# A helical minibinder against a Rhodobacterales muramidase

The starting design is a 71-residue minibinder with three helices. Its target is a Rhodobacterales muramidase of the phage lambda lysozyme type.

Target sequence: MKIQTISLSLALAAAIAVFPEYSAAQSFGLDQMKKAGTAYSVDFGALPTAGKGSITLRTPTISSRSGGGKKSYFRPKTGSHAVRLRHLIGFAEASRDDYDSVQHGARTRPVKRPTQMTLAEIFIWIKATPGQPHAIGRYQFIPSTLRHLVRRAGIGTGTVFSPRLQDVLADLLLEDAGYSTFMAGQMSRRKFMHNLAGIWAGLPTSTGRSRYHGYAGNRATISWPFFETEVANIFGR

Starting binder: SIEEHIEEIESLIKILEEIIEEYKEPDPKKLRESGLNKEEFKKEVLRDIINTINDIINEIKELIKAIKKAL

The binder lies mainly against one target loop. Its Glu8, Leu12 and Ile15 (helix 1) and Asp55 and Glu59 (helix 3) gather around the target's Gly214, Tyr215 and Ala216. Its Glu22 and Asp48 form salt bridges with target Arg209, while its Phe41 rests on target Thr207.

The structures here are predicted, and every verdict on binding is computed from them rather than measured. Each mutant is built on, and compared with, the best design so far, called the reference.

## Around the target's Tyr215

The first mutation is Leu12→Tyr in binder helix 1, where leucine packs against target Tyr215. In this mutant, predicted recognition of the target is far poorer than in the reference. No reliable pose emerges, so there are no new contacts to inspect. The larger, more polar ring may simply not fit.

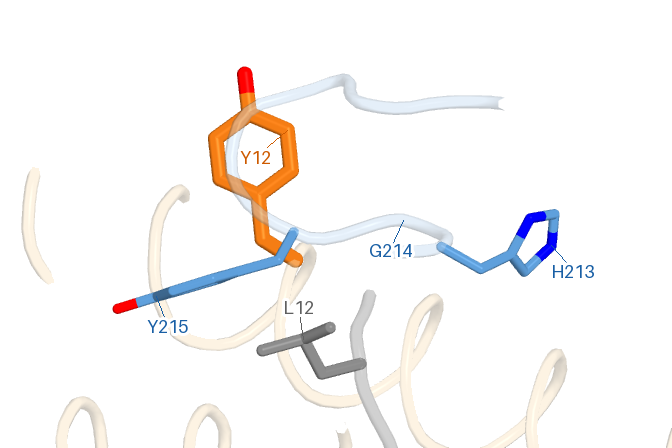
Leu12→Tyr laid onto the reference pose, with the old side chain gray, the new one orange and target His213, Gly214 and Tyr215 blue. Only one of the repeated predictions is pictured each time, with dashes for its possible hydrogen bonds; the text follows the consensus of the predictions, so the two can differ.

Glu8→Asp shortens a helix 1 side chain that touches target Tyr215 and hydrogen-bonds to the backbone of target Ala216. The computed verdict is strongly unfavorable, and the binder's placement becomes uncertain. Since the charge is unchanged, glutamate's reach or its greater liking for helices may be what matters.

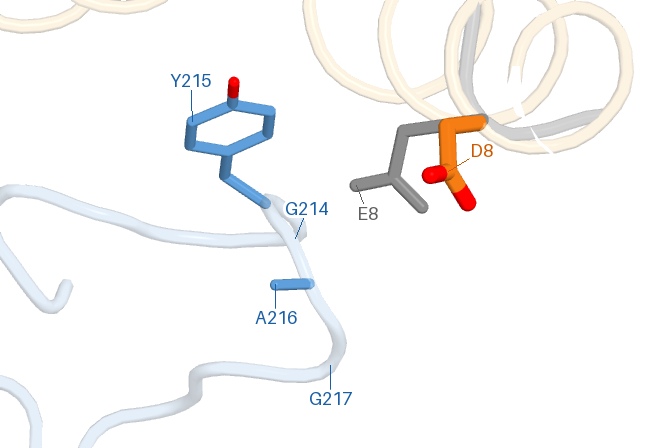
Glu8→Asp laid onto the reference pose, beside target Gly214, Tyr215 and Ala216.

Ser11→Lys changes a helix 1 position with no lasting target contact. The mutation boosts predicted affinity, and this mutant becomes the reference. Lysine makes no lasting contact either, but the pose shifts and binder Leu46 meets target Phe19. The benefit looks indirect, perhaps because lysine steadies a glutamate-rich helix.

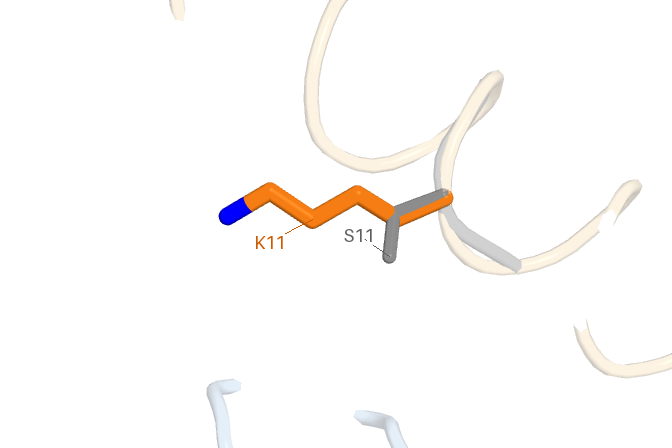
Ser11→Lys, with no target residue near enough to draw.

Asp55→Phe replaces a helix 3 carboxylate that lies against target Tyr215. Modelled recognition improves, so Phe55 joins Lys11 in the reference. The ring packs against both Tyr212 and Tyr215 of the target, and this aromatic patch probably suits it better than a charge that prefers water. The gain comes even though the binder moves and its Glu8 and Glu59 lose their hydrogen bonds to the target.

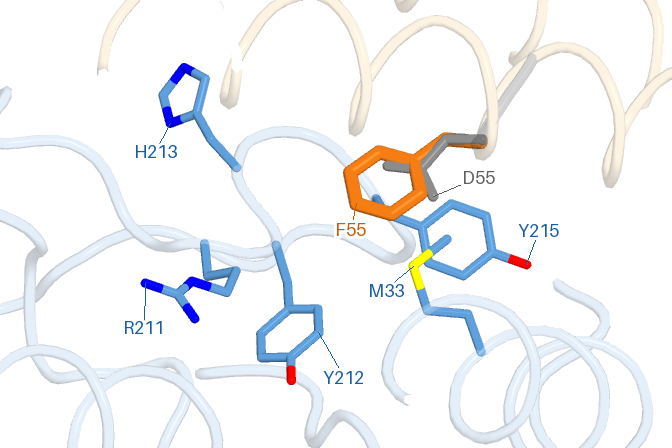
Asp55→Phe among target Met33, Tyr212, His213 and Tyr215.

Glu8→Leu returns to a binder residue that now only grazes target Gly214 and Ala216. The predicted verdict is unfavorable. Leucine just brushes target Gly214, and in the shifted pose binder Ile15 meets target His213 while binder Arg47 nears the like-charged target Arg211. That repulsion may contribute, and a hydrocarbon side chain has little to offer exposed loop backbone.

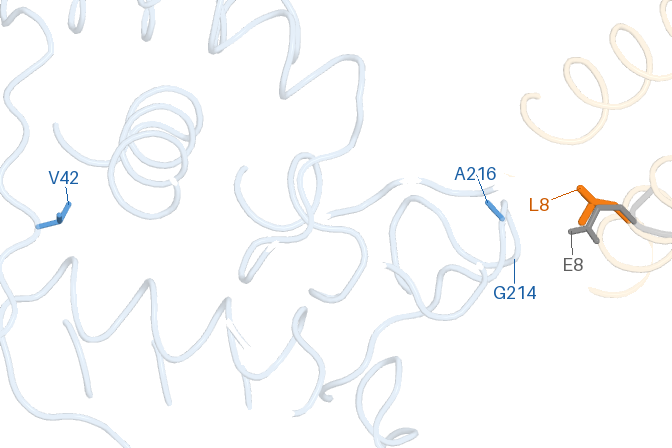
Glu8→Leu near target Val42, Gly214 and Ala216.

## Along the flanks of helices 1 and 3

Ile20→Phe enlarges a helix 1 residue that has no consistent target partner. The mutation leaves predicted affinity about the same and is not kept. The pose adjusts and the ring reaches target Ala11, but so small a partner apparently adds little.

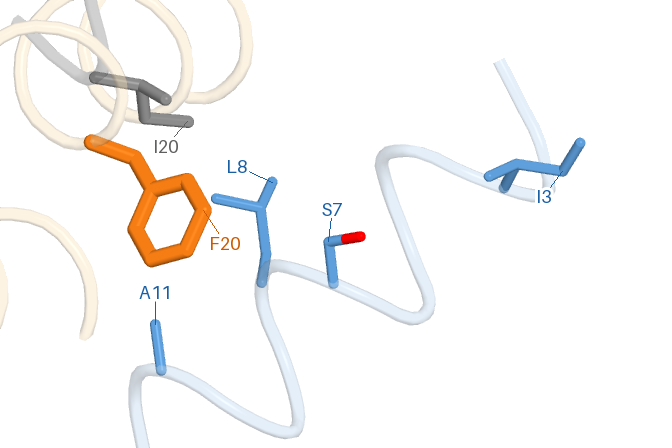
Ile20→Phe near target Ser7, Leu8 and Ala11.

Asn51→Leu and Asn58→Tyr come together in helix 3. In the reference, Asn51 hydrogen-bonds to the backbone of target Arg211, and Asn58 to target Tyr215. Predicted recognition is poorer in the double mutant. Both new residues pack against the same partners without those bonds. The binder moves, regaining its Glu8 bond and bringing its Ile50 and Ile53 onto target Phe19 and Leu12, respectively. The lost bonds may outweigh these gains, though neither mutation can be singled out.

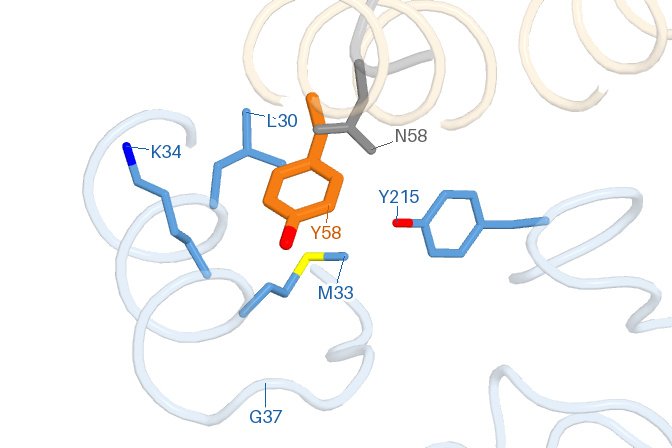
Asn58→Tyr near target Leu30, Met33 and Tyr215.

The next pair is Glu8→Thr and Leu46→Phe. Binder Glu8 skims target Gly214 and Ala216, while Leu46, in helix 3, sits against target Val18 and Phe19. The computed verdict is unfavorable. The pose changes, and neither new residue holds a target contact. Losing the hydrophobic packing at 46 could be responsible, as could the shorter side chain at 8.

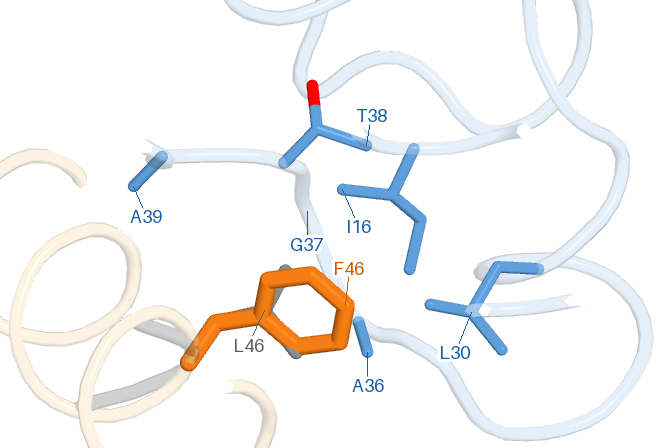
Leu46→Phe near target Ile16, Leu30 and Ala36.

## Around the target's Thr207 and Arg209

Lys30→Arg arrives with Glu62→Gln. Binder Lys30, in helix 2, sits near the like-charged target Arg209, and Glu62, in helix 3, has no regular target contact. The pair boosts predicted affinity, and both enter the reference. Arg30 remains near that positive charge but hydrogen-bonds to the backbone of target Thr207, a natural job for a guanidinium group. Gln62 stays out of contact. As the pose shifts, binder Glu8 and Glu59 recover their hydrogen bonds, and binder Ser34 makes one through its backbone to target Arg190. Arg30 is the more obvious contributor, but the two mutations are not tested separately.

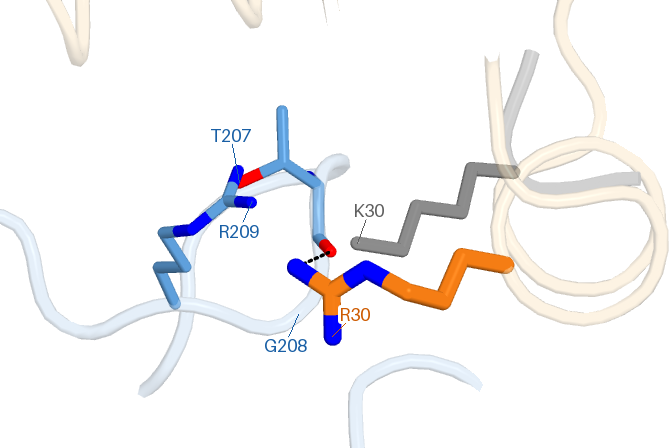
Lys30→Arg beside target Thr207, Gly208 and Arg209.

Ile19→Val trims a helix 1 residue that leans on target Arg209. Modelled recognition roughly equals that of the reference, which stays. Valine keeps the contact in an adjusted pose, suggesting that the extra carbon is dispensable.

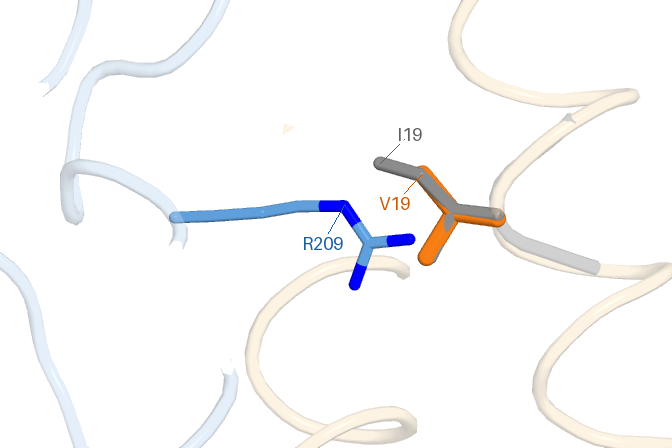
Ile19→Val beside target Arg209.

Glu7→Phe alters a helix 1 position that does not engage the target. The predicted verdict is neutral, and the mutation is dropped. The ring finds no partner, which may explain the indifference, although the pose shifts and binder Glu8 loses its hydrogen bond.

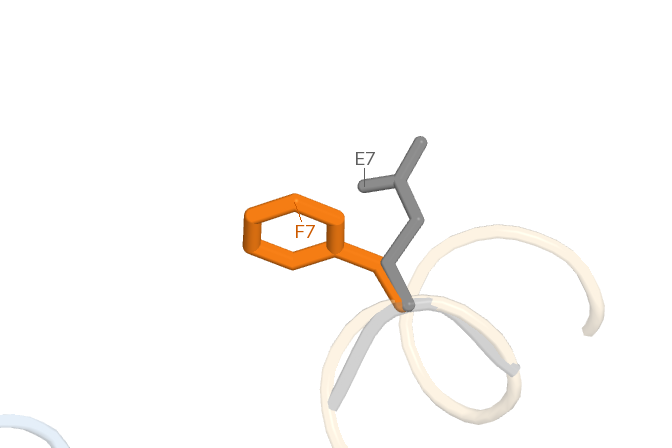
Glu7→Phe, with no target residue within drawing range.

Ile9→Thr and Val45→Gln make two hydrophobic binder residues polar. Ile9, in helix 1, has no stable target contact, and Val45, in helix 3, lightly touches target Thr207 and Arg209. Together they compromise predicted affinity. Thr9 remains out of contact and Gln45 only skims target Thr207. Binder Leu12 and Ile15 gain loop contacts, but Glu8 loses its bond, Glu59 leaves target Tyr215 and Arg47 approaches target Arg211. One or both mutations may disturb how the binder's helices pack together.

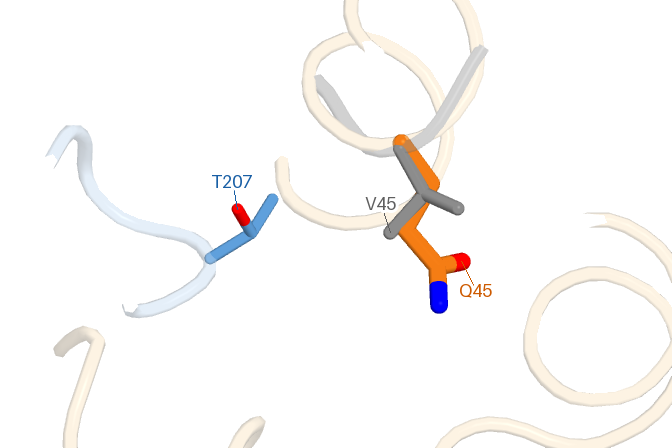
Val45→Gln beside target Thr207.

Arg30→Val removes the binder side chain that bonds to target Thr207 and sits near target Arg209. Predicted recognition is poorer than in the reference. Valine hardly reaches Thr207, and the hydrogen bonds from binder Glu8, Ser34 and Glu59 vanish as the pose moves, though binder Ile50 gains target Phe19. With Gln62 still present, this suggests that arginine's reach and bonding outweigh the nearby like charge.

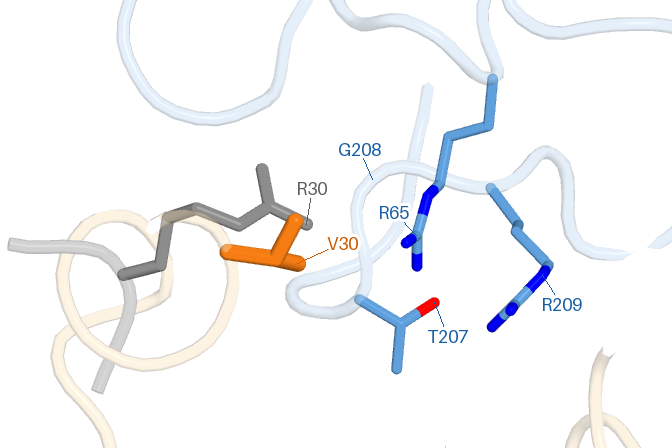
Arg30→Val near target Thr207, Gly208 and Arg209.

## The far end of helix 3 and its neighbors

Glu59→His changes a helix 3 residue that both packs against and hydrogen-bonds to target Tyr215. The computed verdict is neutral, so glutamate stays. Histidine keeps the packing without the bond, binder Leu12 slides from target Tyr215 to Gly214, and binder Glu8 loses its bond. Ring contact may compensate, or these bonds may count for little.

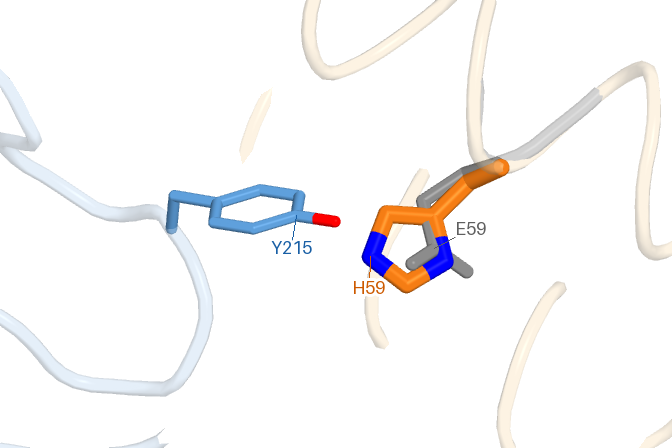
Glu59→His beside target Tyr215.

Asn54→Phe replaces a helix 3 residue resting on target Gln26. The mutation spares predicted affinity without improving it, and the reference stands. The ring meets target Leu12 instead, while binder Glu59 parts from target Tyr215 in the new pose. The gain and losses plausibly cancel.

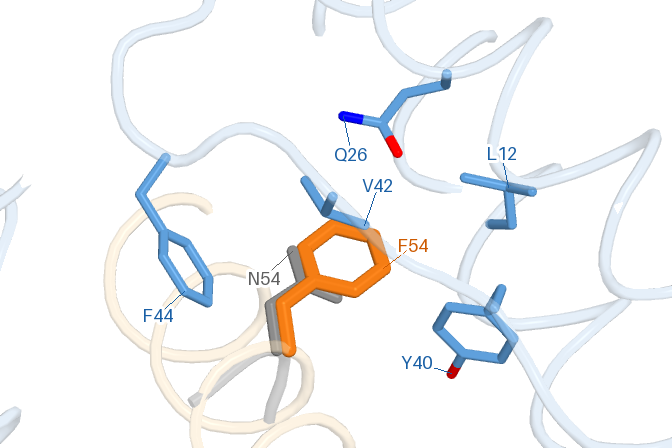
Asn54→Phe near target Leu12, Gln26 and Tyr40.

Glu8→Ile is paired with Asn51→Asp. Binder Glu8 hydrogen-bonds to the backbone of target Ala216, and Asn51 now makes only glancing contact with target Arg211. Predicted recognition is far poorer, and no trustworthy pose remains. The damage fits the other replacements of Glu8, but the new charge at 51 could share the blame.

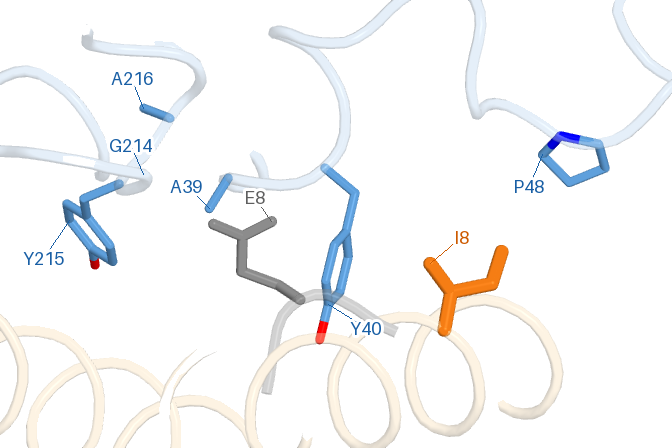
Glu8→Ile laid onto the reference pose, near target Gly214, Tyr215 and Ala216.

## The whole interface

The best design carries Ser11→Lys, Lys30→Arg, Asp55→Phe and Glu62→Gln. It is predicted to bind far better than the start, with a confidently modelled interface.

Final binder: SIEEHIEEIEKLIKILEEIIEEYKEPDPKRLRESGLNKEEFKKEVLRDIINTINFIINEIKQLIKAIKKAL

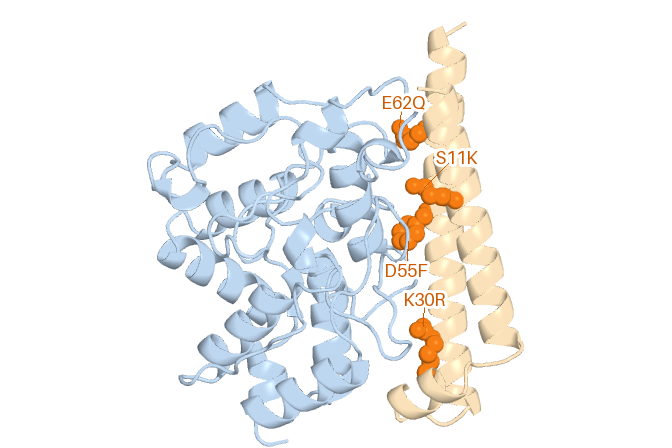
The final complex, with the target pale blue, the binder pale orange and the side chains that differ from the start as orange spheres.

The predictions favor a binder that grips the target's loop from Thr207 to Ala216 at both ends. At the tyrosine end, they favor an aromatic residue at binder position 55, where phenylalanine contacts target Leu30, Tyr212 and Tyr215. Around it sit binder Leu12, which fares much better than tyrosine, and the hydrogen-bonding Asn58. Glutamate is preferred at binder position 8: every mutant replacing it does worse, though its hydrogen bond comes and goes and cannot be the whole explanation.

At the other end, the predictions favor a long hydrogen-bond donor at binder position 30, reaching the backbone of target Thr207. The binder's acidic Glu22 and Asp48 pair with target Arg209, although neither was varied. Away from direct contact, lysine is preferred to serine at binder position 11.

Binder positions 19 and 59 tolerate valine and histidine, respectively, while phenylalanine at 7, 20 or 54 brings no predicted gain. The results argue against shortening Glu8 or Arg30, enlarging Leu12, making Ile9 and Val45 both polar, or trading both Asn51 and Asn58 for more hydrophobic residues.